A tryptophan sits in a loop of the BAZ1A bromodomain (UniProt Q9NRL2), offering a broad aromatic face to the antibody Fv whose variants we compare here. All the structures and effects that follow come from computer prediction, and real binding may differ.

The target: GGVHELSAFEQLVVELVRHDDSWPFLKLVSKIQVPDYYDIIKKPIALNIIREKVNKCEYKLASEFIDDIELMFSNCFEYNPRNTSEAKAGTRLQAFFHIQAQKL

The starting antibody: VH: QVQLVQPGAEVKKPGTSVKLSCKASGYTFTSYWMHWVRQAPGQGLEWIGEINPPEGTTNYNQKFQGRATLTVDKSTSTAYMELSSLRSEDTAVYYCARGPEWYQRPGLYFDYWGQGTLLTVSS VL: DIVMTQSPDSLAMSLGERVTLNCKASQSVRTYVSWYQQKPGQSPKLLIYGASNRATGVPDRFSGSGSATDFTLTISSVQAEDVADYHCQQYLSHPYTFGQGTKLEIK

Folding the sequences together gives this model.
């Protein structure tokens, strides 16, 4: 942990948010629009929450940050069948994330 | 006032291509998904594909994969659908339809529709 | 592709009657169903999304229900301006697919 590591987490989150495929992950899924989501997904997380945790210095290890991002993708693939817009976006964004995470 | 304006008609011969336009106004074009849907005479509605205007990311109905190309021109707030290798079976009204805001599931609803372009493919 | 099958194909109703239109998916689409109204010569108009949420400006007499494979659109007291084709659509999986439609007429 340290100023350099926190800056790297923030930079990575910014790159994820800028990516065209970030749309399923920007905010928590709306229970009104998707009534059964929280019956299936028990550890919800989204980029805005991860970004807030970075800003509040809540990640002590890079692995904790990476675990939250991977949880985000895992939730997407658990809830969404593979031929959905969300799953396709998740696949592309996760691939992008793996490339960007090499910089950590 | 949200509007999606399409040309009324196009006539093409089999084997050619067409590029249909959809001019958006009354909202922030790059903040909403855009969809294309067609309806052959006397038939139901058929989804062609969707595009996210900022980077132009697309998803297609596999039936049209390789023949349909969705693009946008952000500077003119115009969406385009190009369909190649036209056949008589492509004769239909082609609609553009606005999806939800970019952070939502793109198919959640189509809340505004153009009036459609009647494409006729015949010799 | 997920097939959406609507029933009946058409019906004629008296003004003020309760109308129930059915839509059946060939596999579960959870609650990812929308309903559209299409008057002759016009573009479709959104009525319901997420199986049960009314779109802005849609009269209270329209309601939707269902989950998984069986969905209904109900018009509690049909009006003359409700004469139209009604389409259900699933948006869970690509390609998004529409039912063949139900034509509603006033007798």
């Amino acid at each position: 942990g340290g100023v350099h590591e926190l800056s790297a987490f923030e930079q990575l989150v910014v790159e994820l948010v800028r990516h065209d495929d970030s749309w399923p992950f920007l905010k928590l899924v709306s229970k009104i629009q998707v009534p059964d989501y929280y019956d299936i997904i028990k550890k919800p997380i989204a980029l805005n929450i991860i970004r807030e945790k970075v800003n509040k210095c809540e990640y002590k290890l890079a692995s904790e940050f990476i675990d939250d991002i991977e949880l985000m993708f895992s939730n997407c693939f658990e809830y969404n069948p593979r031929n959905t817009s969300e799953a396709k976006a998740g696949t592309r964004l996760q691939a992008f994330f793996h490339i960007q995470a090499q910089k950590l | 006032q949200v509007q999606l304006v399409q040309p009324g008609a196009e006539v093409k011969k089999p084997g050619t291509s067409v590029k249909l336009s959809c001019k958006a106004s009354g909202y922030t074009f790059t903040s909403y998904w855009m969809h294309w849907v067609r309806q052959a005479p006397g038939q139901g509605l058929e989804w062609i594909g969707e595009i996210n205007p900022p980077e132009g990311t697309t998803n297609y109905n596999q039936k049209f994969q390789g023949r349909a190309t969705l693009t946008v021109d952000k500077s003119t707030s115009t969406a385009y659908m190009e369909l190649s290798s036209l056949r008589s079976e492509d004769t239909a009204v082609y609609y553009c339809a606005r999806g939800p805001e970019w952070y939502q599931r793109p198919g959640l609803y189509f809340d505004y529709w153009g009036q459609g372009t009647l494409l006729t493919v015949s010799s | 592709d997920i097939v959406m099958t609507q029933s009946p194909d058409s019906l004629a109703m008296s003004l003020g009657e309760r109308v129930t239109l059915n839509c059946k998916a060939s596999q579960s689409v959870r609650t990812y169903v929308s309903w559209y109204q299409q008057k002759p010569g016009q573009s479709p108009k959104l009525l319901i999304y997420g199986a049960s949420n009314r779109a802005t400006g849609v009269p209270d007499r329209f309601s939707g229900s269902g989950s998984a494979t069986d969905f209904t659109l109900t018009i509690s007291s049909v009006q003359a301006e409700d004469v139209a084709d009604y389409h259900c659509q699933q948006y869970l999986s690509h390609p998004y697919t529409f039912g063949q439609g139900t034509k509603l007429e006033i007798k």

Numbering runs sequentially along each chain, with no antibody scheme applied. Antibody residues are marked heavy or light, and the rest belong to the target.

That tryptophan is Trp23, and heavy Trp33, Trp102 and Pro106 start out gathered around it. Heavy CDR2 meets Asp20, heavy Arg105 reaches Glu86, and the light chain covers a stretch from Tyr79 to Lys88. Each variant is built on the best design so far, called the reference, and compared with it.

What is heavy p.Pro54Glu likely to do to binding? Likely diminish it greatly. The CDR2 proline only grazes Asp20, and with glutamate the antibody can no longer be placed reliably on the target. Repulsion between the two acids is a plausible cause.

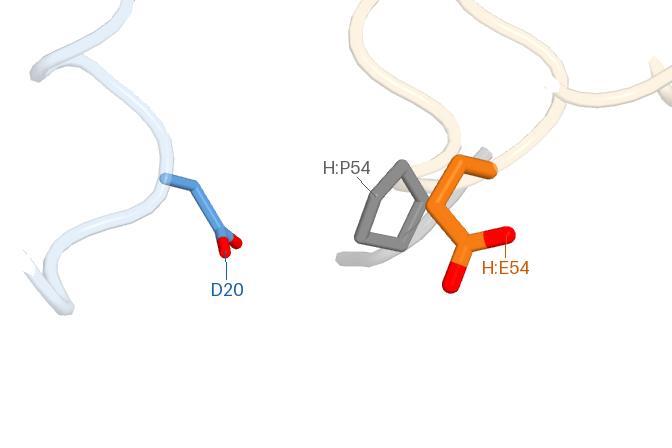
Heavy p.Pro54Glu beside Asp20, with the old side chain in gray, the new one in orange and the target in blue. These views use one predicted model apiece and draw its polar contacts as dashes; a bond that most other predictions lack is treated as absent in the text.

Does heavy p.Arg105Tyr make the antibody a weaker binder? Yes, it is predicted to be far weaker. This CDR3 arginine hydrogen-bonds to Asn80 and lies against Glu86, forming a salt bridge. The tyrosine variant has no dependable modelled complex, perhaps because a neutral ring cannot replace the charge pair.

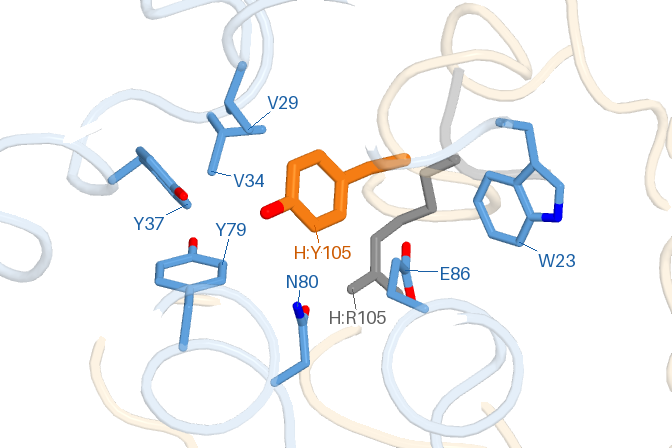
Heavy p.Arg105Tyr among target residues including Trp23, Tyr79, Asn80 and Glu86.

Is heavy p.Pro54Arg a gain, a loss or neutral for binding? A predicted gain. Where proline hardly reaches Asp20, arginine forms a salt bridge with it and hydrogen-bonds to the backbone of Arg18. Light Leu92 also picks up contact with Thr84. A long, positive side chain seems to suit this acidic loop, and the variant becomes the reference.

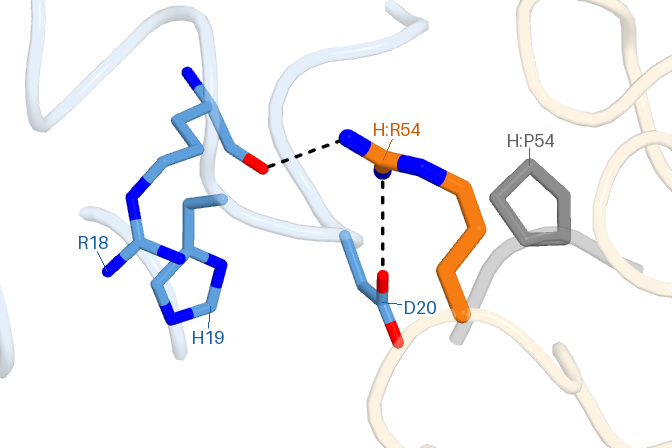
Heavy p.Pro54Arg with Arg18, His19 and Asp20 of the target.

After heavy p.Arg54Thr, how well does the antibody bind? Probably much less well than before. No trustworthy arrangement of the complex emerges. Threonine is neutral and presumably too short to take over the arginine's bonds to Asp20 and Arg18, so arginine stays.

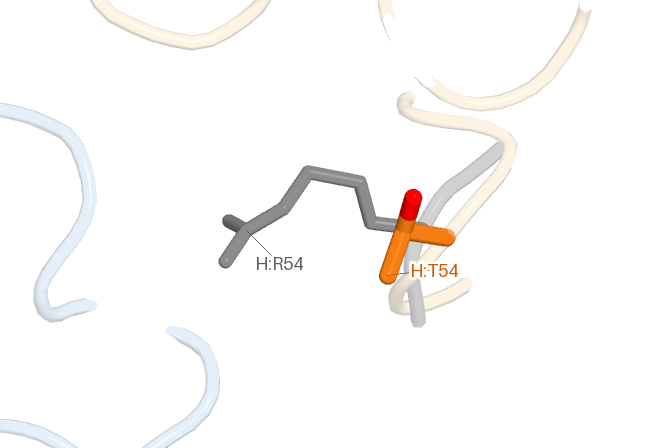
Heavy p.Arg54Thr, with the old antibody laid onto the new pose.

Is heavy p.Trp33Ala together with heavy p.Pro106Asn predicted to improve on the reference? No, it is a large step backward. Both original residues rest against Trp23, and the proline also meets Ser85. Stripping nonpolar surface from around Trp23 may be the problem, but the new pose is uncertain and this variant cannot separate the two mutations.

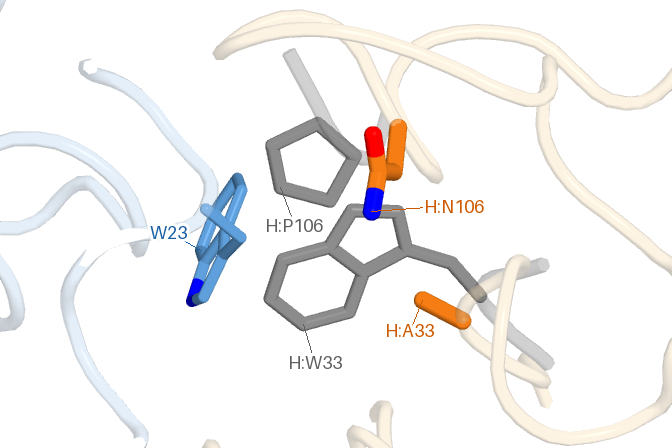
Heavy p.Trp33Ala and p.Pro106Asn with the target's Trp23, the old antibody overlaid on the new pose.

Should light p.Arg30Lys plus light p.His94Tyr be considered a downgrade? No, the prediction is an upgrade. In CDR1, lysine hydrogen-bonds to Tyr79, which the reference's arginine simply leans on. In CDR3, tyrosine keeps the histidine's backbone-to-backbone bond with Asn83 and its packing against Ser85 and Lys88, gives up hydrogen bonds to those two, and adds contact with Thr84. Ser85 also loses a hydrogen bond with light Tyr96 and gains one with heavy Arg105. The larger ring may cover this surface better, though either mutation could be responsible. Both carry forward.

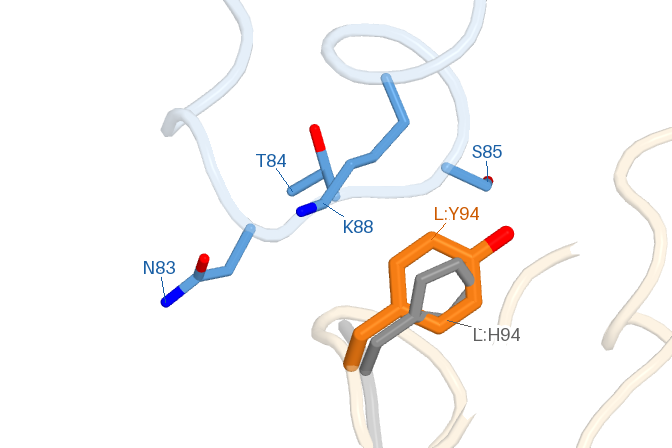
Light p.His94Tyr with Asn83, Thr84, Ser85 and Lys88 of the target.

What is heavy p.Arg105Lys likely to do to binding? Likely enhance it. Lysine retains everything arginine does in the reference: contact with Trp23, a hydrogen bond to Ser85 and the salt bridge with Glu86. It also packs against Glu86, suggesting that a slimmer tip fits the same charge in more snugly. The reference now carries lysine.

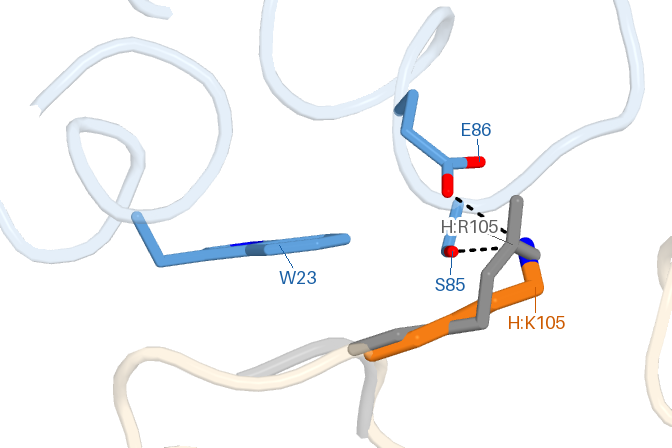
Heavy p.Arg105Lys with the target's Trp23, Ser85 and Glu86.

Does light p.Tyr94Thr make for a weaker binder? Yes, a far weaker one is expected. The ring that spans Thr84, Ser85 and Lys88 is gone, and the antibody's position becomes unclear. A small, branched side chain probably cannot cover the same ground.

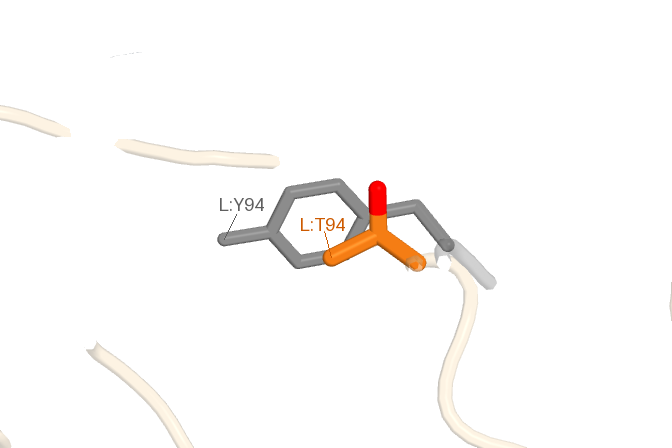
Light p.Tyr94Thr, with the old antibody superimposed on the new pose.

Gain, loss or neutral: where does heavy p.Asn52Arg fall? It is a large predicted loss. Arginine keeps the asparagine's contact with Asp20, adding a hydrogen bond to that residue's backbone and a salt bridge with Asp21. However, it sits near the positive Arg92, while heavy Glu55 ends up close to the negative Asp20 and Asp21. Heavy Trp33 leaves Trp23, and heavy Arg54 and Glu55 lose hydrogen bonds to the target. The repulsion and disturbed neighbours apparently outweigh the new bonds.

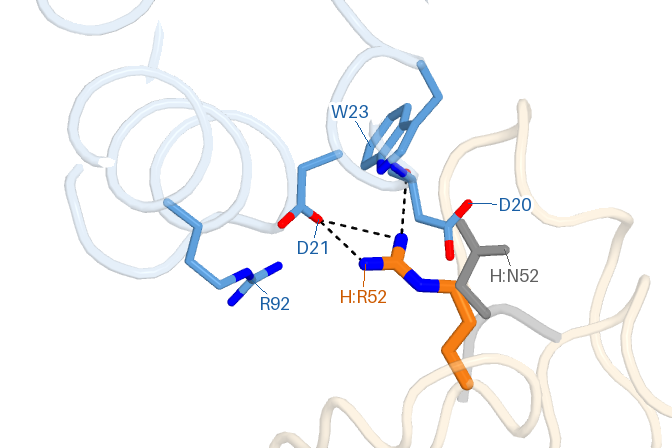
Heavy p.Asn52Arg amid Asp20, Asp21, Trp23 and Arg92 of the target.

After heavy p.Pro106Ser, how well does the antibody bind? Probably far less well. Proline nestles against Trp23 and Ser85, whereas serine yields no pose firm enough to interpret. The proline ring may supply both a nonpolar surface and a restraint on the shape of CDR3.

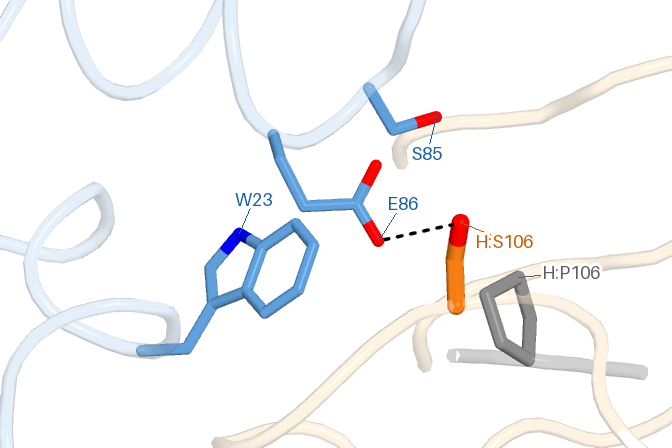
Heavy p.Pro106Ser with Trp23, Ser85 and Glu86, the old antibody laid onto the new pose.

Is heavy p.Lys105Asn combined with light p.Leu92Met predicted to be an improvement? No, a long step backward. Asparagine still touches Trp23 and hydrogen-bonds to Ser85, but a hydrogen bond replaces the salt bridge with Glu86. Methionine only brushes Pro81, Thr84 and Ser85, where leucine sits against Thr84. Contacts shift around Tyr79 and Asn83, and heavy Trp33 and Trp102 both lose touch with the target's Trp23. The missing charge may contribute, though neither mutation is tested alone.

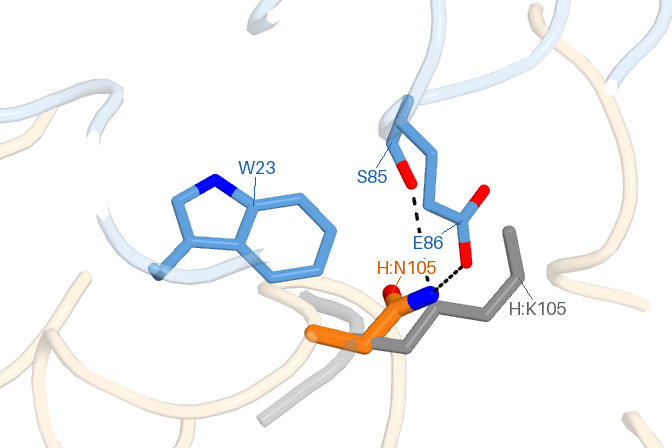
Heavy p.Lys105Asn beside the target's Trp23, Ser85 and Glu86.

Should heavy p.Glu55Arg with heavy p.Thr58Glu count as a downgrade? Yes, a predicted downgrade. The new arginine preserves the contacts with Asp20 and reaches Arg18, bonding to its backbone but bringing two positive charges together. Heavy position 58 barely meets Arg92 either way. Despite added packing on Tyr79 and Lys88, heavy Arg54 loses its bond to Arg18 and heavy Trp102 comes off Trp23. Those losses and the like charges may explain the result.

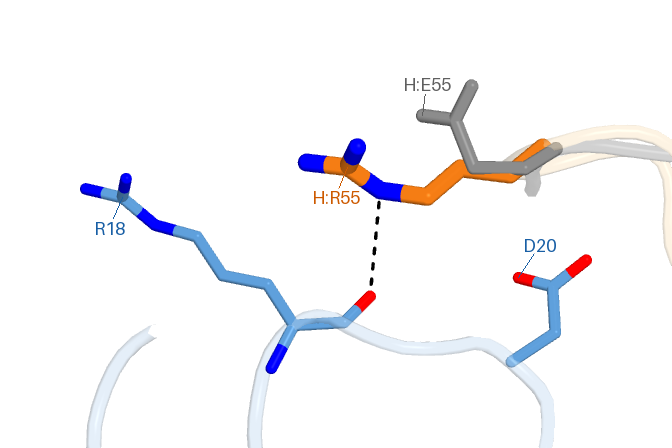
Heavy p.Glu55Arg with Arg18 and Asp20 of the target.

What are heavy p.Glu55Gly and light p.Leu92Phe together likely to do to binding? Likely enhance it. Glycine gives up packing against Asp20 but keeps the backbone hydrogen bond, which needs no side chain. Phenylalanine holds the leucine's contact with Thr84 and extends to Pro81. Removing an acid beside an acidic loop could help, as could laying a ring against proline. Both join the reference.

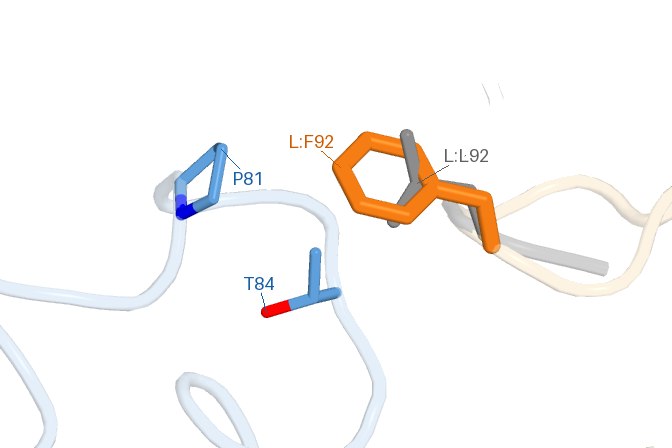
Light p.Leu92Phe with the target's Pro81 and Thr84.

Does heavy p.Arg54Tyr paired with heavy p.Lys105Asn weaken the binder? Yes, severely, according to the prediction. In the reference, the arginine bonds to the backbones of Arg18 and His19 and pairs with Asp20, while the lysine pairs with Glu86. The neutral replacements leave no credible pose, plausibly because both salt bridges go at once.

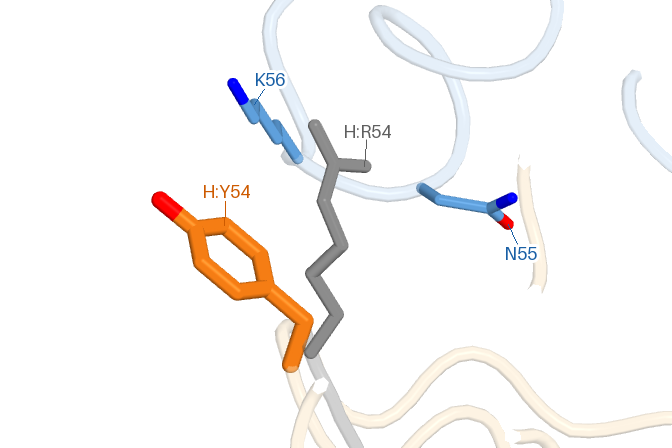
Heavy p.Arg54Tyr with the target's Asn55 and Lys56, the old antibody overlaid on the new pose.

The best design overall carries heavy p.Pro54Arg, p.Glu55Gly and p.Arg105Lys with light p.Arg30Lys, p.Leu92Phe and p.His94Tyr. It ranks far above the start, and its interface is modelled with confidence.

Its sequence: VH: QVQLVQPGAEVKKPGTSVKLSCKASGYTFTSYWMHWVRQAPGQGLEWIGEINPRGGTTNYNQKFQGRATLTVDKSTSTAYMELSSLRSEDTAVYYCARGPEWYQKPGLYFDYWGQGTLLTVSS VL: DIVMTQSPDSLAMSLGERVTLNCKASQSVKTYVSWYQQKPGQSPKLLIYGASNRATGVPDRFSGSGSATDFTLTISSVQAEDVADYHCQQYFSYPYTFGQGTKLEIK

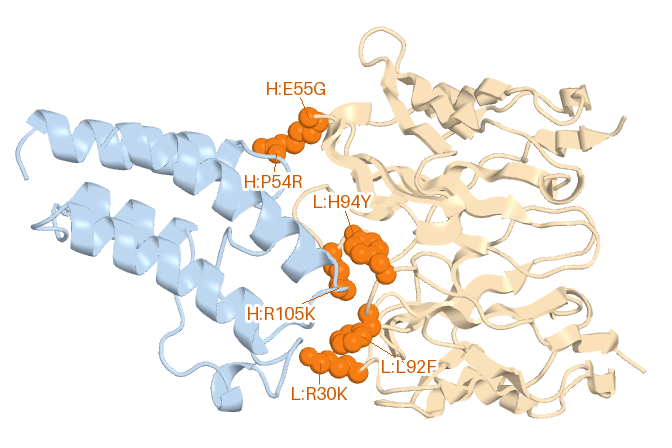
The final complex, with the target in pale blue, the antibody in pale orange and side chains that differ from the start as orange spheres.

Against this target, the predictions favor two well-placed positive charges: arginine at heavy 54 for Asp20, and lysine at heavy 105 for Glu86. They favor nonpolar rings around Trp23, supplied by heavy Trp102 and Pro106, and a compact heavy 55 to 57 segment whose backbone bonds to Asp20. On the light chain, they prefer tyrosine at 94 across Thr84, Ser85 and Lys88. Light Phe92, light Lys30 and heavy Gly55 also feature, though each is supported only as part of a pair.

The predictions argue against an acid at heavy 54, neutral replacements for either positive anchor, and small polar residues at heavy 106 or light 94. They also discourage extra arginines at heavy 52 or 55, where the target's own Arg92 and Arg18 lie close by.